Designing a minibinder against TrbH

The target is the conjugal transfer protein TrbH from Hyphomicrobiales: MSGPAASAIAGDMVSTLAEQIGPGTATVSLKQDGSPFGQALEASLKGWGYAVVTDQKTDGTTRTVPLAYVVIPFEGQVLARLSTNSVELGRAYTVTTMSAQPASALSVMQRG

The starting design is a 79-residue minibinder: SEILLNFPPDATPEEKIKEVNDAFDGHFPIPSKQVFARAKAAGLSAEEAQDKHDKMKARYQKARKRAMKLLNDMIKAEQ

The site lies mostly on the target's β-strands. A short binder strand pairs with target Y69 and V71, the binder's first helix lies across target I72, L79 and R81, and its second helix meets target F74 and E75. All structures and outcomes here are computed, so experiments might show something different. Each candidate makes one replacement in the binder and is compared with the current lead, initially the starting design.

What happens with H27Y, in the first helix, where the histidine rests against target L79, G90 and R91?

Prediction: The modelled interaction stays about level, and the replacement is not kept. The tyrosine retains target L79, reaches F74 and A92, and hydrogen-bonds to Q77, but leaves G90 and R91. It may simply trade one set of contacts for another of similar value.

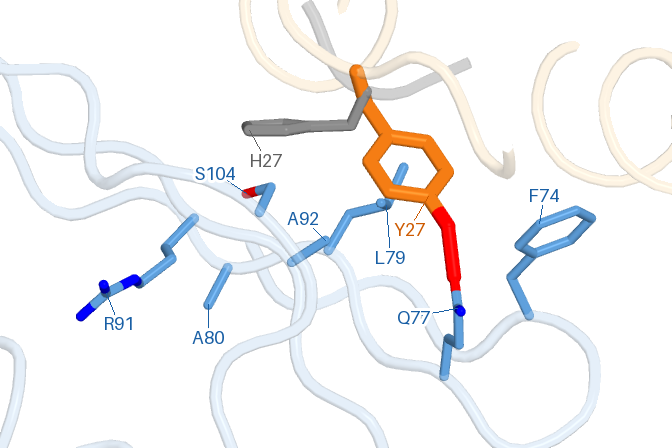
H27Y near target F74, Q77, L79 and A92, with the old side chain in gray, the new one in orange and target residues in blue. Each close-up shows one of several predicted models, with close polar atoms joined by dashes; the discussion ignores those that don't recur across predictions.

What does P8F do to a loop whose proline sits against target P66, L67 and A68?

Prediction: There is no clear change in the modelled interaction. Phenylalanine keeps those neighbours and adds target S83 and T84, but binder N6 loses its hydrogen bond to target D33 and binder F7 leaves target V70. These losses may cancel the gain, and the proline stays.

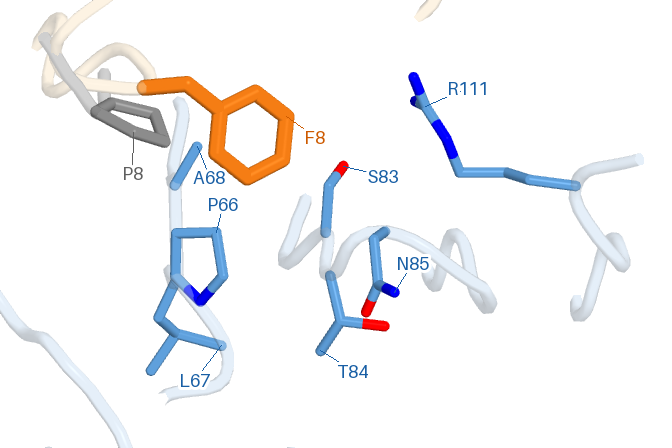
P8F with target P66, L67, A68, S83 and T84.

How does Y60F fare in the second helix, where the tyrosine packs against target F74?

Prediction: The modelled interaction gets stronger, and this candidate becomes the current lead. The ring still meets target F74 and now also touches L79. The tyrosine hydroxyl had no hydrogen bond to the target, so removing it probably suits these nonpolar neighbours.

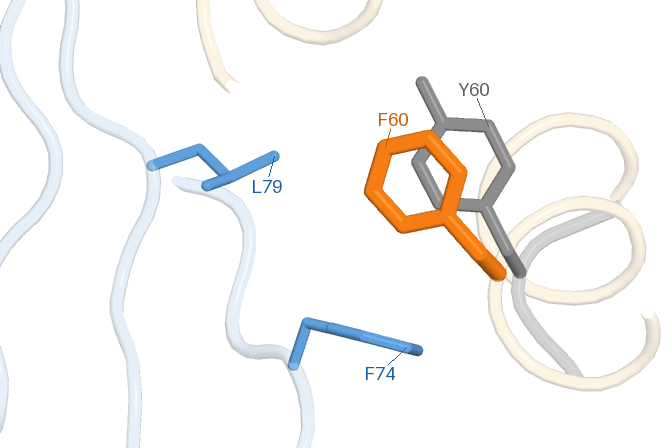
Y60F with target F74 and L79.

What about K57E, which reverses the charge of a second-helix residue with no steady target contact?

Prediction: The modelled interaction is essentially unchanged, so the lysine remains. Glutamate finds no partner either, which likely explains the indifference, although binder H27 loses its contacts with target R91.

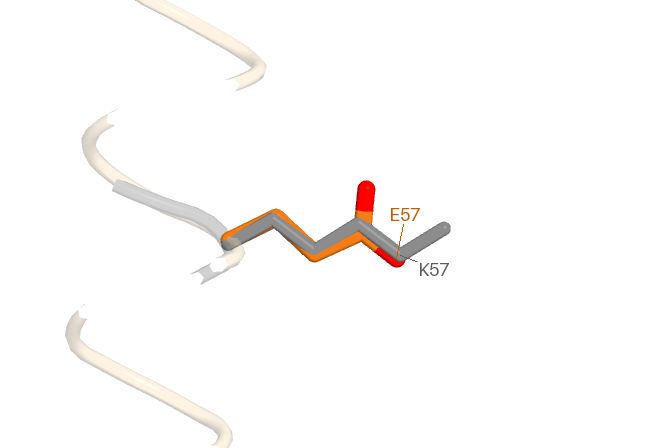
K57E, with no target residue near enough to be drawn.

What follows from E19D, which shortens a first-helix glutamate that forms salt bridges with target R81 and R111, hydrogen-bonds to S83 and lies near the like-charged E88?

Prediction: The modelled interaction holds steady, and the current lead stands. Aspartate loses both salt bridges and the hydrogen bond while remaining near target E88. Those bonds may be worth little overall, as is common when charged groups can interact with water instead.

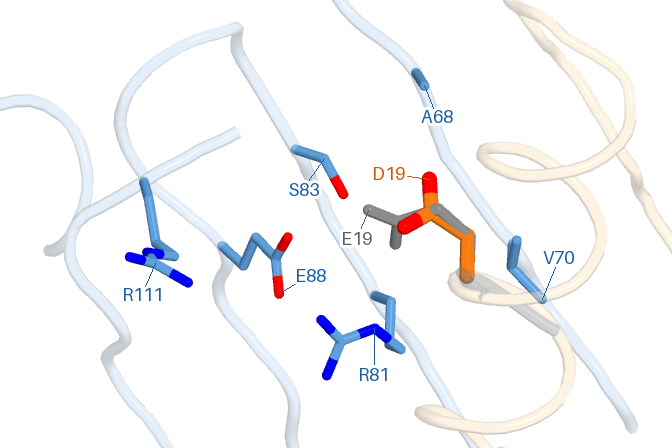
E19D with target R81, S83, E88 and R111.

Next door, binder K18 forms a salt bridge with target E88 but also sits near the positive R81 and R111. What does K18E do?

Prediction: It leaves the modelled interaction much as it was and is not adopted. The glutamate has no steady target contact. Attraction and repulsion disappear together, and they may have roughly balanced.

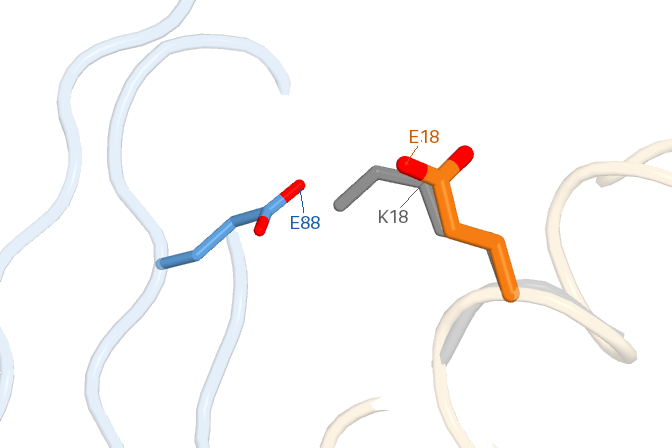
K18E with target E88.

What if E19I puts a nonpolar side chain in place of the glutamate bonded to target R81, R111 and S83?

Prediction: Again the modelled interaction barely moves, and the glutamate stays. Isoleucine gives up the polar bonds, escapes the repulsion from target E88 and packs against target A68, while several contacts elsewhere come and go. A charge at this position appears dispensable.

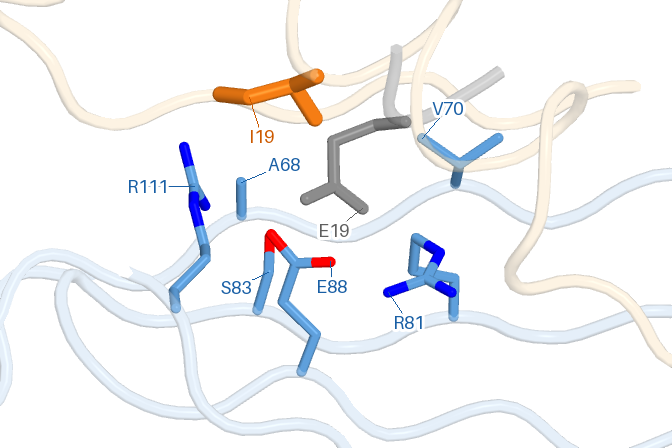
E19I with target A68, R81, S83, E88 and R111.

In the second helix, binder A63 touches target F74. What is the effect of A63V?

Prediction: A stronger modelled interaction makes this the current lead, now carrying Y60F and A63V. Valine has the same partner, and its two extra methyl groups plausibly fit more snugly against the ring. Binder Q34 also gains a hydrogen bond to target Q77, while binder F24 leaves target L79, so the cause may not be purely local.

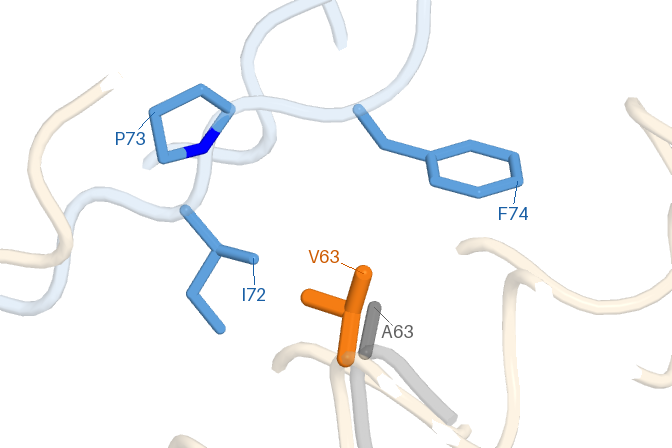
A63V with target I72, P73 and F74.

One turn away, binder R59 lies against target E75 and forms a salt bridge with it. How does R59Y compare?

Prediction: The modelled interaction gets weaker, and the arginine is retained. Tyrosine packs against target F74 and E75 but cannot supply a positive charge. The lost salt bridge is the likeliest cause, though contacts also shift elsewhere.

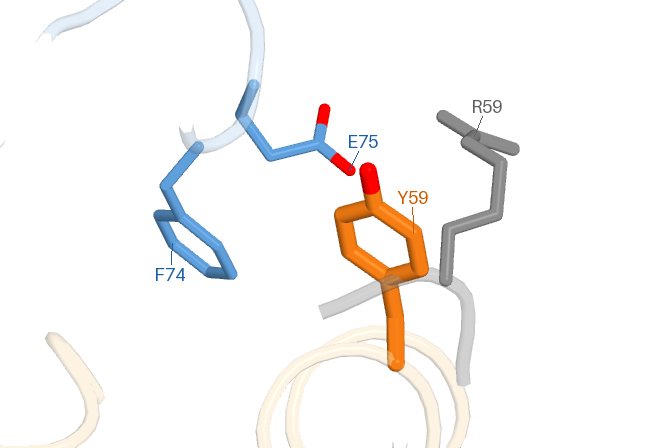
R59Y with target F74 and E75.

What comes of K18H, replacing the lysine that pairs with target E88 and sits near target R81?

Prediction: Little changes in the modelled interaction, and the current lead stays. Like glutamate before it, histidine makes no steady target contact, while binder E19 switches its salt bridge from target R81 to R111. Position 18 seems to contribute little.

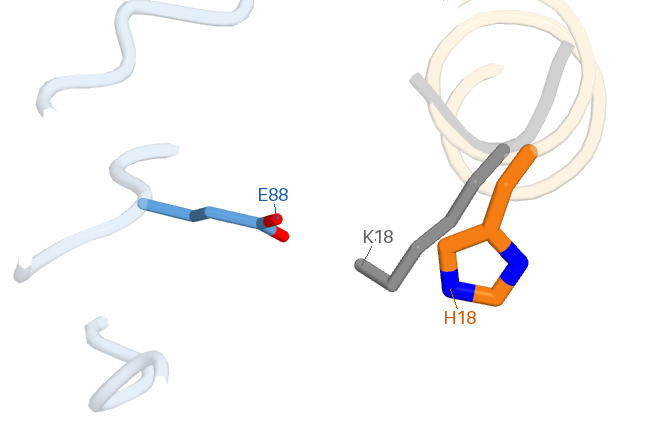
K18H with target E88.

In the first helix, binder A23 touches target R81. What does the longer side chain of A23M bring?

Prediction: The result is a weaker modelled interaction, so the alanine stays. Methionine reaches target V70, I72, L79, A80 and R81, but binder I30 loses target S104 and binder Q34 loses its hydrogen bond to target Q77. The added bulk may keep the helix from seating well, despite the extra local contact.

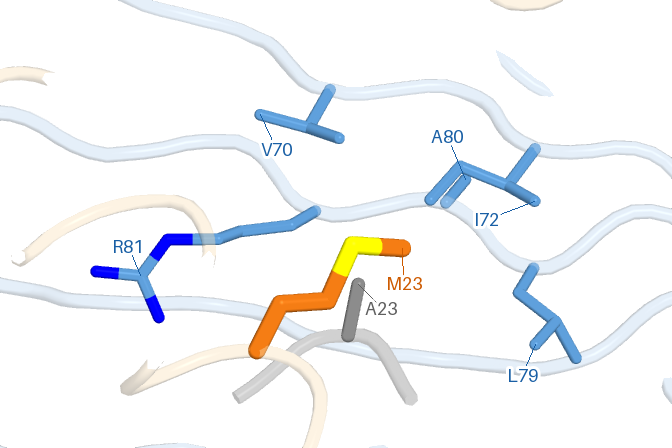
A23M with target V70, I72, L79, A80 and R81.

Its neighbour, binder F24, packs against target I72. What happens with F24R?

Prediction: The modelled interaction gets much weaker, and the replacement is dropped. Arginine makes no steady target contact, and the binder shifts position, with its L4 losing contact with target S35 and Y69. A charged side chain suits an isoleucine poorly, and the phenylalanine probably helps hold the whole arrangement in place.

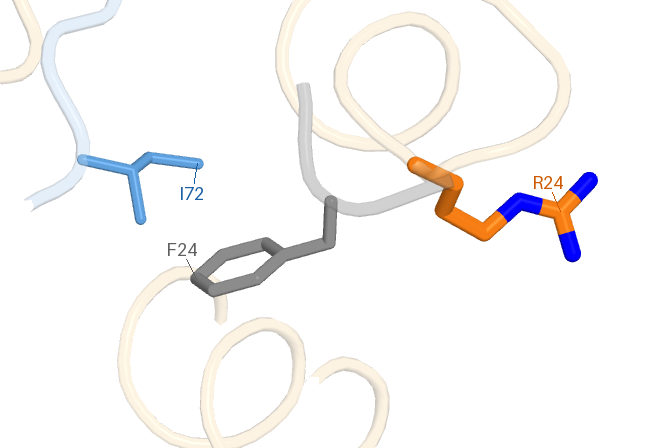
F24R with target I72.

In the current lead, binder H27 touches only target L79. What does H27F do?

Prediction: The modelled interaction strengthens, and H27F joins Y60F and A63V in the current lead. Phenylalanine packs against target V70, I72, L79, A80 and R81, and its nonpolar ring likely suits this largely hydrophobic patch. Methionine reached the same residues from position 23 without benefit, so the direction of approach seems to matter. Tyrosine at 27 settled elsewhere, perhaps because of its hydroxyl, though it was tried in an earlier design.

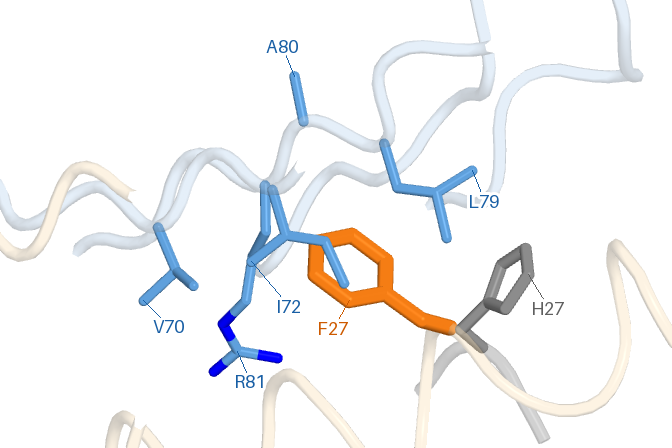
H27F with target V70, I72, L79, A80 and R81, the old binder laid onto the new pose.

With F27 in place, binder E19 bonds to target R81, R111 and S83. How does E19D fare in this setting?

Prediction: The modelled interaction is about the same, and glutamate is kept. This time aspartate holds on to target R81 and S83, but both it and binder D22 lose their salt bridges with target R111. The position again looks tolerant.

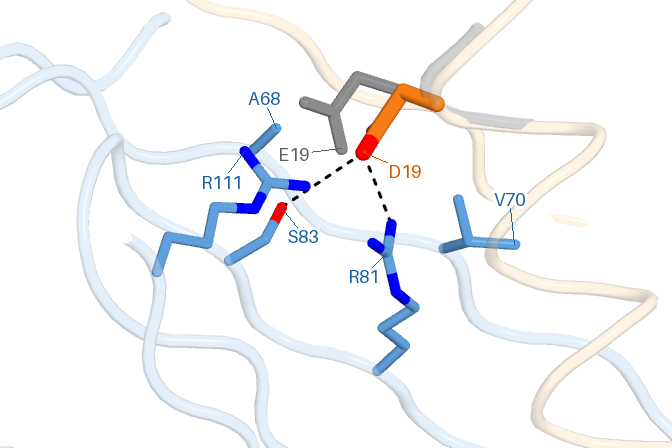
E19D with target R81, S83 and R111.

What about P9V, in the loop after the binder's strand, where the proline touches target K31?

Prediction: No real difference appears in the modelled interaction, so the proline remains. Valine touches target Q56 instead, apparently an even exchange at the edge of the site.

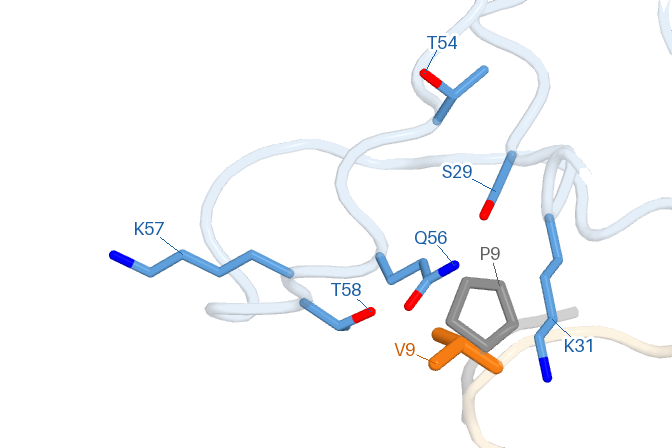
P9V with target K31 and Q56.

Just before the strand, binder I3 packs against target I72. What does I3L change?

Prediction: The modelled interaction stays level, and the replacement is not kept. Leucine meets the same residue, although binder V63 loses its own contact with target I72. The two similarly sized nonpolar side chains seem interchangeable here.

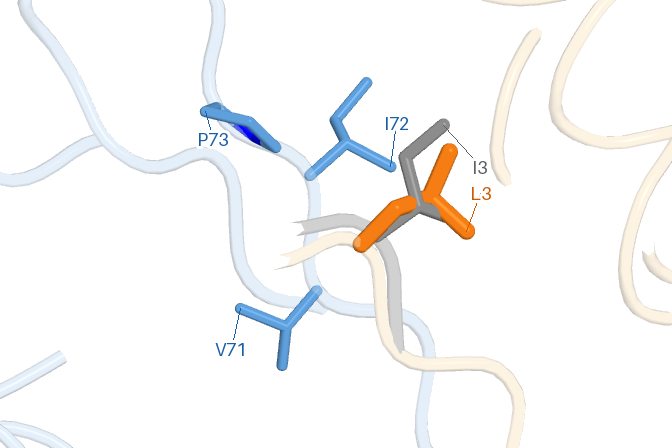
I3L with target V71, I72 and P73.

The best design overall carries H27F, Y60F and A63V, and its modelled interaction is much stronger than that of the starting design: SEILLNFPPDATPEEKIKEVNDAFDGFFPIPSKQVFARAKAAGLSAEEAQDKHDKMKARFQKVRKRAMKLLNDMIKAEQ

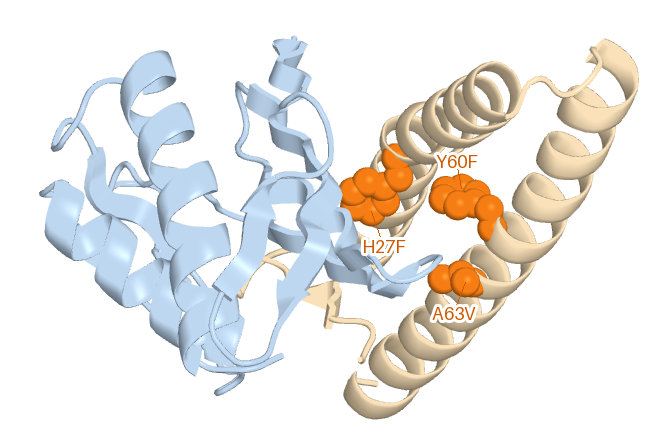
The whole final complex, with the target in pale blue, the binder in pale orange and the side chains that differ from the start as orange spheres.

What does this target want from a binder? The predictions favor well-fitted nonpolar side chains over target V70, I72, F74 and L79. That means phenylalanine at binder positions 24 and 27 in the first helix, and phenylalanine at 60 with valine at 63 around target F74. They also favor a small residue at binder position 23 and a positive one at 59, facing target E75. Binder L4 and N6 pair with the target's strand through backbone hydrogen bonds in both the starting and best designs, though neither was varied.

The changes to avoid, according to the predictions, are a charge in place of binder F24, added bulk at 23 and loss of the salt bridge at 59. Binder positions 3, 8, 9, 18, 19 and 57 tolerate the replacements tried but offer no clear predicted gain.